Biochemist: The target is an acylphosphatase from Actinomycetes: MADQSADRPAPSRGCTTGRLLRVSGRVQGVFFRASTQSEAEDLSLTGWVRNTDQGDVEVLIGGQGPAVDALIRWCHRGPEKARVDHVDERGATDEELASLPASGFEIRR

The starting nanobody, numbered sequentially along its chain, is: EVQLVESGGGLVQAGGSLRLSCVASGITLGDYVNAWYRQPPGNERDWVATIGSKSTYYADSVKGRFTVSRDNAKNTLYLQMNSLEPEDTATYYCWDNREDIWGQGTLVTVSS

In silico complex, binder last:
Amino acid sequence: MADQSADRPAPSRGCTTGRLLRVSGRVQGVFFRASTQSEAEDLSLTGWVRNTDQGDVEVLIGGQGPAVDALIRWCHRGPEKARVDHVDERGATDEELASLPASGFEIRR
Amino acid sequence: EVQLVESGGGLVQAGGSLRLSCVASGITLGDYVNAWYRQPPGNERDWVATIGSKSTYYADSVKGRFTVSRDNAKNTLYLQMNSLEPEDTATYYCWDNREDIWGQGTLVTVSS
Repeated sequence: MADQSADRPAPSRGCTTGRLLRVSGRVQGVFFRASTQSEAEDLSLTGWVRNTDQGDVEVLIGGQGPAVDALIRWCHRGPEKARVDHVDERGATDEELASLPASGFEIRR
Repeated sequence: EVQLVESGGGLVQAGGSLRLSCVASGITLGDYVNAWYRQPPGNERDWVATIGSKSTYYADSVKGRFTVSRDNAKNTLYLQMNSLEPEDTATYYCWDNREDIWGQGTLVTVSS
């Protein structure tokens, strides 16, 4: 029994877990942004989603780890009309974390 | 004073089933966001399942075998685990988004 992390909750409050996703495939024009917003609201997450000029969808997700994990999983499937080919995932930068809305999940341009 | 208490863990043979419970006190779970996480021995914590206000979400490794649910009359979160395999051996924790708290965990050991 050497791992202290087994006895302690993951840290969370005031230290929002931020992830940035780039979702590629047939993902624009299929209600991806609206659907992402709806799922994020179900999960009480903050962040934003936008279409990129390259035809991808970009999602910045902020919140608590278990809820963030759920939205990331959903993004691998997307809404019914989408075909998700790849999800590139990374930790959010400090500037991206600062860009999170105070509450809610926004559709951005 | 806000607490989550897991129970229902134990030793089970591969292919068996267990139902974990997580009873909340000091807070009403309601239709907020709750989750199950697990930590296999000597490994990082893995997300298992999340229940939101209207939908449920599962890790690929458990989808189709595990079901998360919430009974608000009993202020309890559940995880029904079927078709258990040795790789499911872990300490399972429940989580509440509103208070951002975890329970103490309940150990599940799946033997071959």

Structural biologist: Nothing has been measured; all structures and effects on binding are a model's predictions.

Biochemist: The binder's Thr50, in CDR2, hydrogen-bonds to the backbone of target Pro66 and rests against Ala70. True or false: T50K binds about as well as the starting design?

Structural biologist: False; predicted binding is far worse, and no reliable bound arrangement emerges. A long, charged lysine probably cannot fit where a small threonine meets the target's helix.

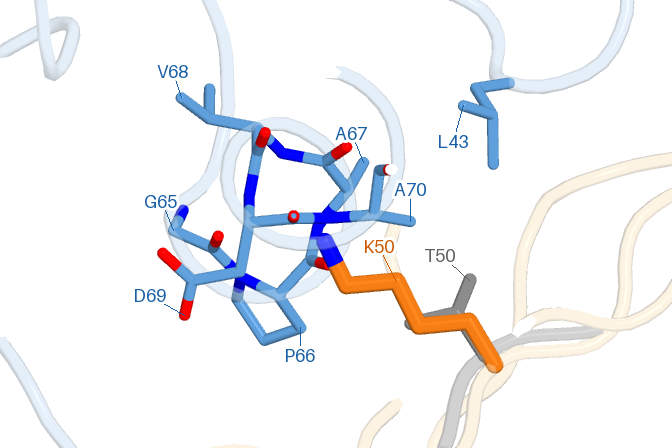
T50K laid onto the earlier pose near target Pro66 and Ala70, with the old side chain gray, the new one orange and target residues blue. Each close-up shows one of several predicted models, with close polar atoms joined by dashes; the description keeps to bonds found in a majority of the models.

Biochemist: Suppose we have T50L/G52H/K54N/Y58D, all in CDR2. Besides Thr50's contacts, Gly52 grazes target Asp42, Lys54's backbone hydrogen-bonds to it, and Tyr58 brushes target Arg73. Is this a poorer binder?

Structural biologist: Yes, far poorer in the prediction, again without a dependable pose. Losing Thr50's hydroxyl may contribute, but the mutations cannot be judged separately.

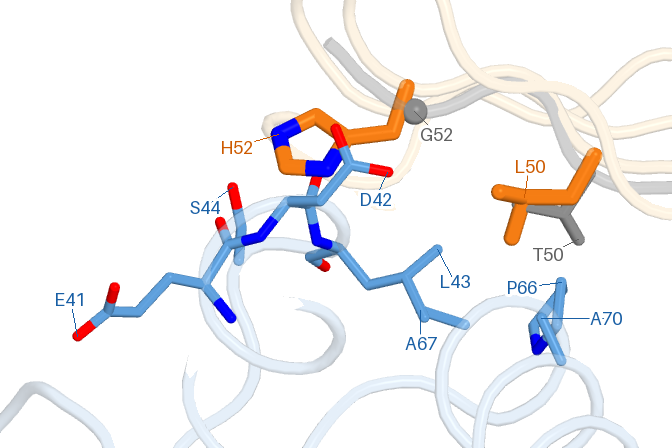
T50L and G52H laid onto the earlier pose near target Asp42, Leu43, Pro66 and Ala70.

Biochemist: Gly30, in the binder's CDR1, has no lasting target contact. With G30K, does the binder hold on any differently?

Structural biologist: Not really; predicted binding is about the same, so we keep glycine. Binder Lys54 gains contact with target Asp42, but Lys30 itself stays off the interface, which likely explains the tolerance.

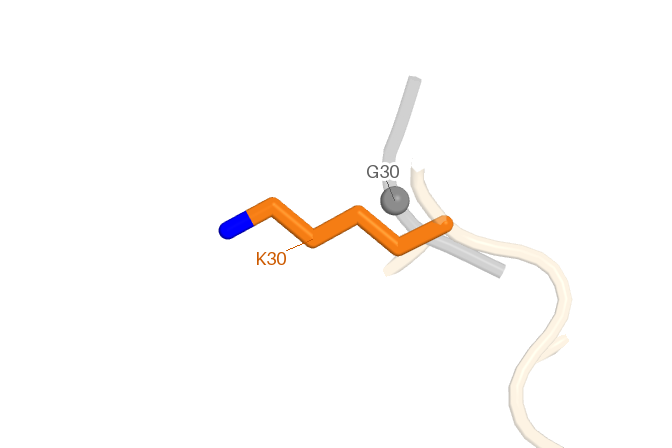
G30K, with no target residue close enough to draw.

Biochemist: Is V33G/T50I/N97L/D100L favourable or unfavourable? Thr50 changes along with CDR1's Val33, which touches target Leu43. In CDR3, Asn97 skims target Leu43, Ser44 and Gln64, while Asp100 lies against Arg13 and Gln64.

Structural biologist: Unfavourable, the model says. The pose shifts: Gly33's backbone bonds to target Ser44, Ile50 meets Leu43, Leu100 touches Gln64, and Leu97 makes only glancing contacts. Binder Ser53 loses its backbone-to-backbone bond with target Asp42, while Trp47 and Asp60 lose packing against target Asp69 and Arg73, respectively. The new contacts apparently don't compensate.

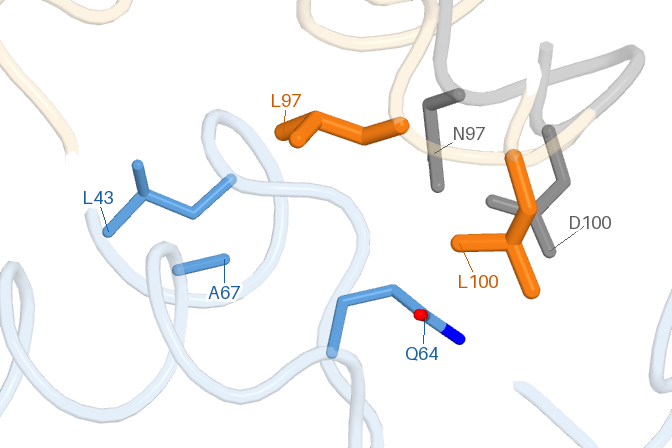
D100L and N97L near target Leu43, Gln64 and Ala67, with the old binder laid onto the new pose.

Biochemist: Binder Ser53, in CDR2, hydrogen-bonds to target Asp42 through both backbone and side chain. What's the likely effect of S53D?

Structural biologist: Likely a loss in binding. The backbone bonds survive, but the hydroxyl's bond gives way to a negative charge beside Asp42, and the carboxylates probably repel.

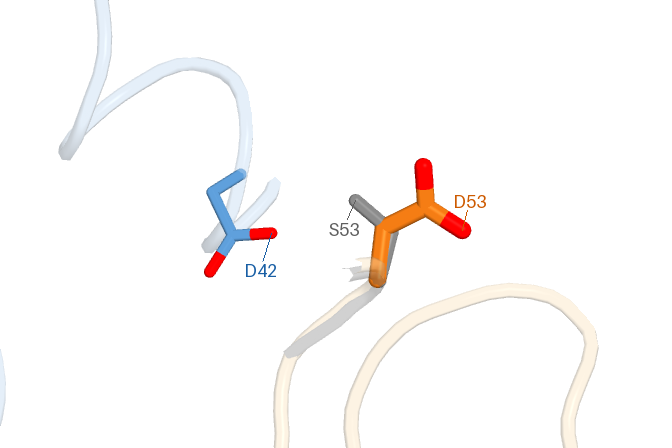
S53D beside target Asp42.

Biochemist: Binder Asn97 only just reaches target Leu43, Ser44 and Gln64. Does N97Q strengthen binding?

Structural biologist: Yes, predicted binding strengthens, making this the best design so far. Gln97 hydrogen-bonds to the backbone of target Leu43, and its own backbone bonds to Gln64. The extra methylene seems to bring the amide within reach.

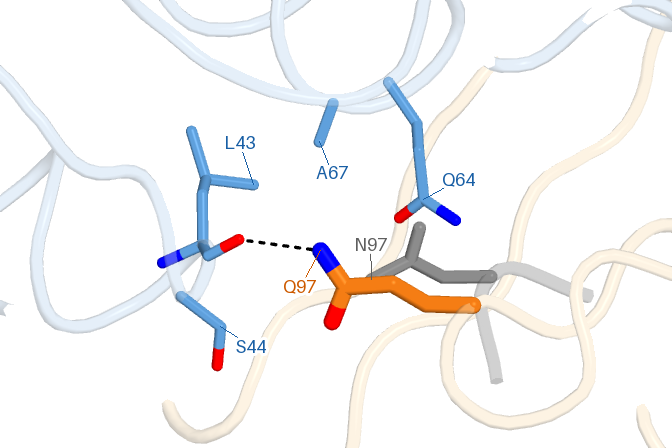
N97Q among target Leu43, Ser44, Gln64 and Ala67.

Biochemist: In that design, binder Lys54 hydrogen-bonds to target Ser38, leans on Asp42 and bonds to it through the backbone. True or false: adding K54E leaves binding about equal?

Structural biologist: True, as modelled, so lysine stays. Glu54 loses the Ser38 bond and puts like charge near Asp42, but retains the backbone bond. That bond may matter more here than the side chain.

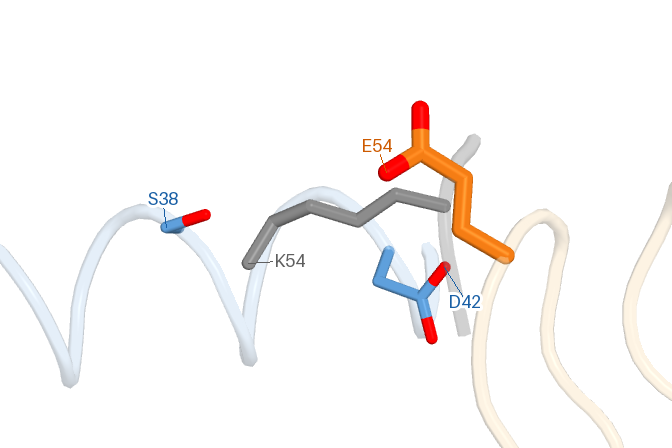
K54E near target Ser38 and Asp42.

Biochemist: Trp95, in the binder's CDR3, lies against target Gln64 and Pro66. Would W95T make a poorer binder?

Structural biologist: Yes, a far poorer one by prediction. Threonine scarcely reaches Pro66, binder Trp102 loses its contact there too, and Gln97 loses its bond to target Leu43. The broad indole probably both covers the proline and supports its neighbours.

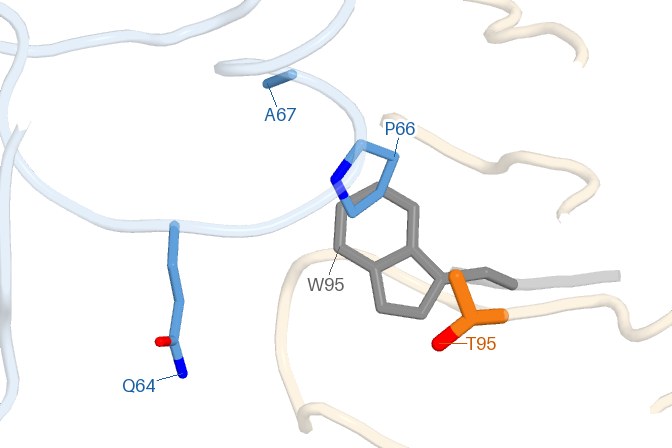
W95T near target Gln64, Pro66 and Ala67.

Biochemist: Does T50I/S53T/Q97E/D100S change the binder's hold? Thr50 bonds to target Pro66, Ser53 to Asp42, and Gln97 to Leu43 and Gln64; Asp100 now just brushes Arg13, Gly14 and Gln64.

Structural biologist: Yes, the predicted hold is far weaker, with no trustworthy pose. Several hydrogen-bonding side chains change together, so none can be singled out, though every variant replacing Thr50 up to here has fared worse.

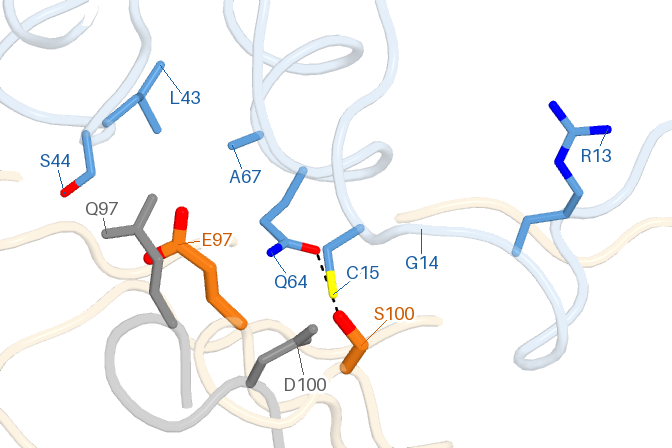
Q97E and D100S near target Arg13, Leu43, Ser44 and Gln64.

Biochemist: Binder Gly52 lightly touches target Asp42 and Leu43. Is G52H alone favourable or unfavourable?

Structural biologist: It is predicted to be unfavourable. Histidine presses against both residues and binder Ala35 reaches target Pro66, but the pose shifts and Ser53 loses its hydrogen bonds to Asp42. The ring seems to prise the loop away from where glycine lets it sit.

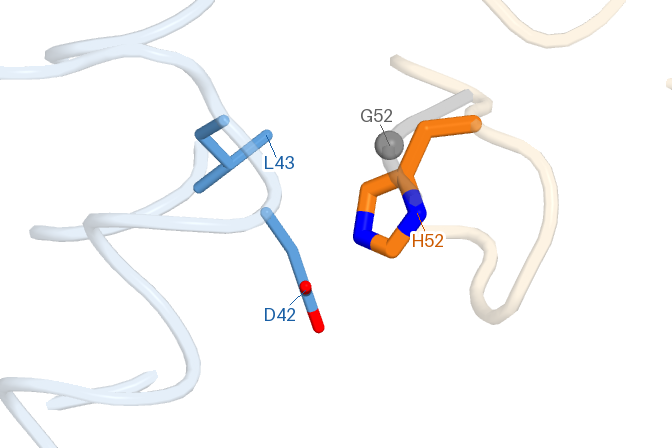
G52H beside target Asp42 and Leu43.

Biochemist: What's the likely effect of V33I/G52D/Y57L/W95L? Val33, Gly52 and Trp95 sit as described. CDR2's Tyr57 hydrogen-bonds to target Glu39 and Asp42 and nestles against Leu43, Ala70 and Trp74.

Structural biologist: Likely a large loss in binding; the model cannot place the binder with confidence. Removing both aromatics and putting an acid near Asp42 could each hurt, but their shares are unknown.

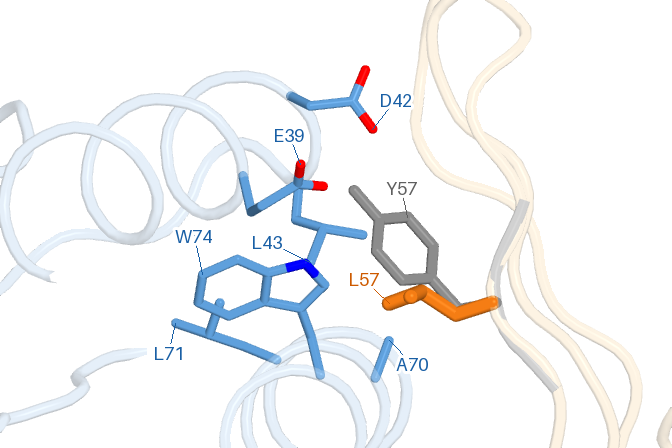
Y57L laid onto the earlier pose near target Glu39, Asp42, Leu43, Ala70 and Trp74.

Biochemist: Take binder Tyr57 alone, with those polar and nonpolar contacts. Does Y57I strengthen binding?

Structural biologist: No, predicted binding gets far weaker. Isoleucine touches target Ala70 and Arg73 but cannot supply the hydroxyl's bonds. Binder Ser55 picks up bonds to Glu39 and Asp42, while Ser53 loses its backbone-to-backbone link with Asp42. Tyrosine likely suits this spot because its ring covers a nonpolar patch while its hydroxyl reaches the acids.

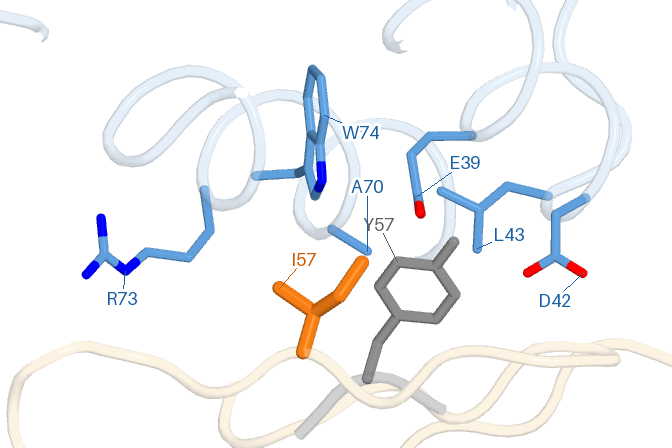
Y57I among target Glu39, Asp42, Leu43, Ala70, Arg73 and Trp74.

Biochemist: Arg98, in the binder's CDR3, makes no stable target contact. True or false: R98K and the best design so far bind about equally?

Structural biologist: False; the variant is predicted to bind worse. Lysine has no stable contact either, so the contacts don't explain this.

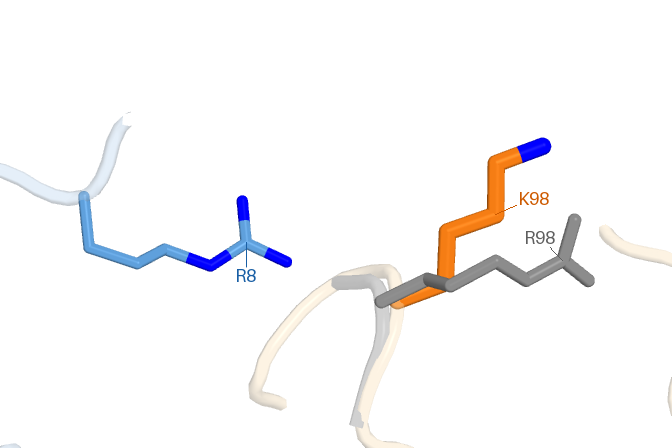
R98K near target Arg8, with the old binder laid onto the new pose.

Biochemist: Binder Asp100 grazes target Arg13, Gly14 and Gln64. Suppose D100N is present. Is the binder poorer?

Structural biologist: No, it is predicted to be better, and with N97Q it forms the best design so far. Asn100 settles against Gln64, and binder Ala35 and Trp47 gain contact with target Pro66. A neutral amide may be easier to tuck against this surface than a carboxylate.

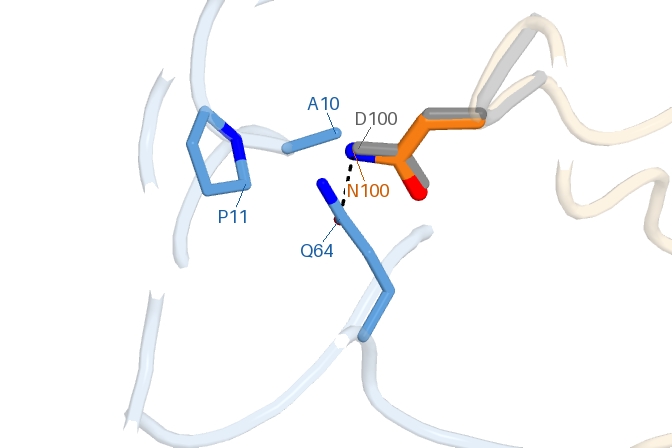
D100N near target Ala10, Pro11 and Gln64, with the old binder laid onto the new pose.

Biochemist: If we swap in V33L/S53K/Q97N/N100D, does the hold change? Binder Val33 touches target Leu43, Ser53 bonds to Asp42, Gln97 bonds to Leu43's backbone, and Asn100 contacts Gln64.

Structural biologist: Yes, the modelled hold is far weaker. Leu33 still meets Leu43, but Lys53 keeps only part of the bonding to Asp42. Asn97 trades the Leu43 bond for a backbone bond to Gln64, which Asp100 hardly touches. Undoing both earlier gains probably accounts for some of the loss.

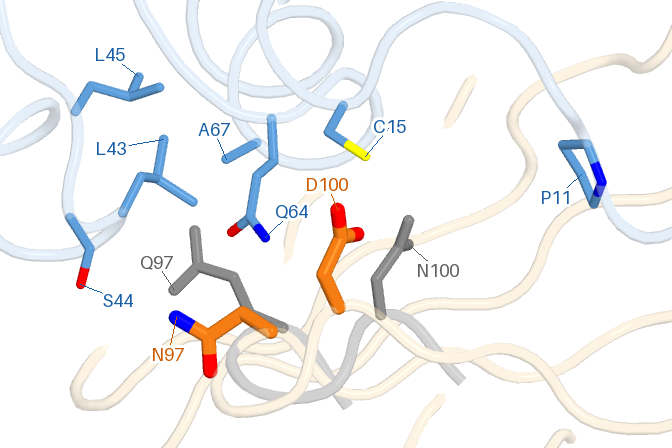
N100D and Q97N near target Leu43, Ser44 and Gln64.

Biochemist: Binder Gln97 has that bond to target Leu43's backbone. Is Q97L favourable or unfavourable?

Structural biologist: Unfavourable, according to the prediction. Leucine rests against target Gln64 but cannot make the bond, and binder Ala35 and Trp47 lose touch with Pro66. The position seems to need polarity as well as reach.

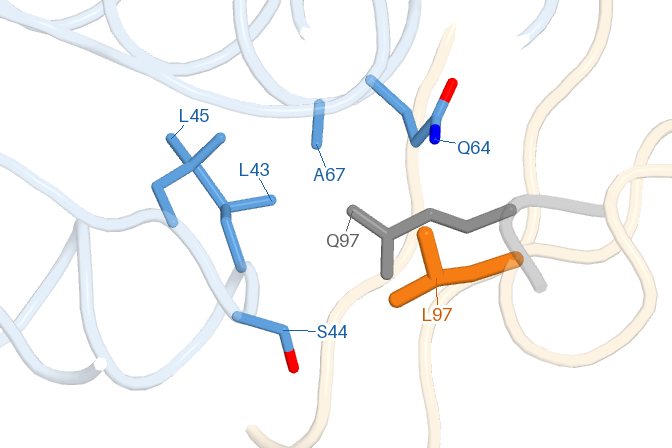
Q97L among target Leu43, Ser44, Gln64 and Ala67.

Biochemist: What's the likely effect of Y32S/S53L/S55R/R98K? Binder Tyr32, in CDR1, and Arg98 lack persistent target contacts. Ser53 bonds to target Asp42, as does the backbone of CDR2's Ser55.

Structural biologist: Likely a gain in binding, so all are kept. Arg55 forms a salt bridge with target Glu39, hydrogen-bonds to Ser38 and lies along Glu39 and Asp42, retaining its backbone bond. Leu53 keeps its backbone bonds and leans on Asp42, while Gln97 adds a bond to target Ser44's backbone. Ser32 and Lys98 stay out of steady contact. Arginine meeting an acidic helix is a plausible explanation, but no variant isolates it, and R98K fared worse alone.

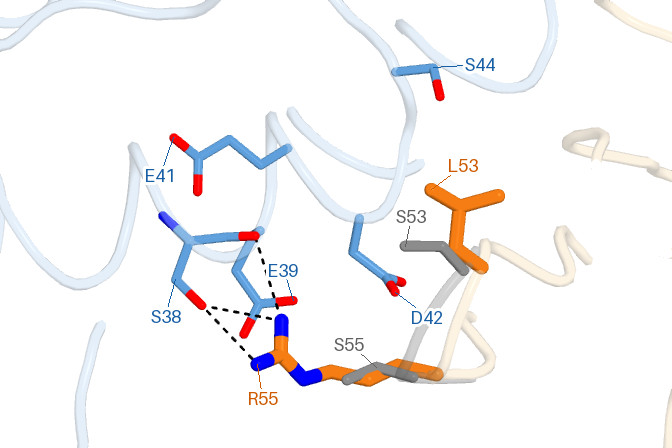
S55R and S53L near target Ser38, Glu39 and Asp42.

Biochemist: Which design is best overall?

Structural biologist: The one carrying Y32S/S53L/S55R/N97Q/R98K/D100N, predicted to bind far better than the start, with a confidently modelled interface: EVQLVESGGGLVQAGGSLRLSCVASGITLGDSVNAWYRQPPGNERDWVATIGLKRTYYADSVKGRFTVSRDNAKNTLYLQMNSLEPEDTATYYCWDQKENIWGQGTLVTVSS

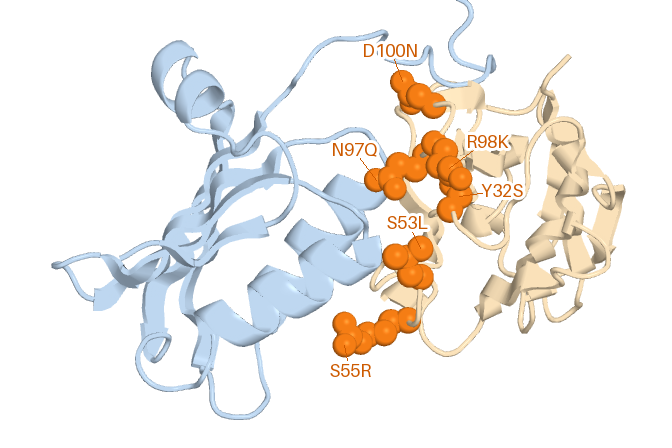
The final complex, with the target pale blue, the binder pale orange and side chains that differ from the start as orange spheres.

Biochemist: What does this target want from a binder?

Structural biologist: Along the target's acidic helix at Glu39 and Asp42, the predictions favour tyrosine at binder position 57 and a closely fitted CDR2 backbone, with glycine at 52. Arginine at 55 and leucine at 53 look compatible, though they are supported only as part of a group.

Around target Pro66 and Ala70, they favour the large aromatic Trp95 and the small, hydrogen-bonding Thr50. Framework Tyr37, Trp47 and Trp102 also surround Pro66, and Asp60 pairs with target Arg73, though no variant changes these. In CDR3, neutral amides do best: glutamine at 97 to reach the backbone of target Leu43 and Ser44, and asparagine at 100 against Gln64.

The predictions argue against lysine at binder position 50, bulk at 52, an acid at 53, leucine at 97, and giving up the aromatic ring at 57 or 95.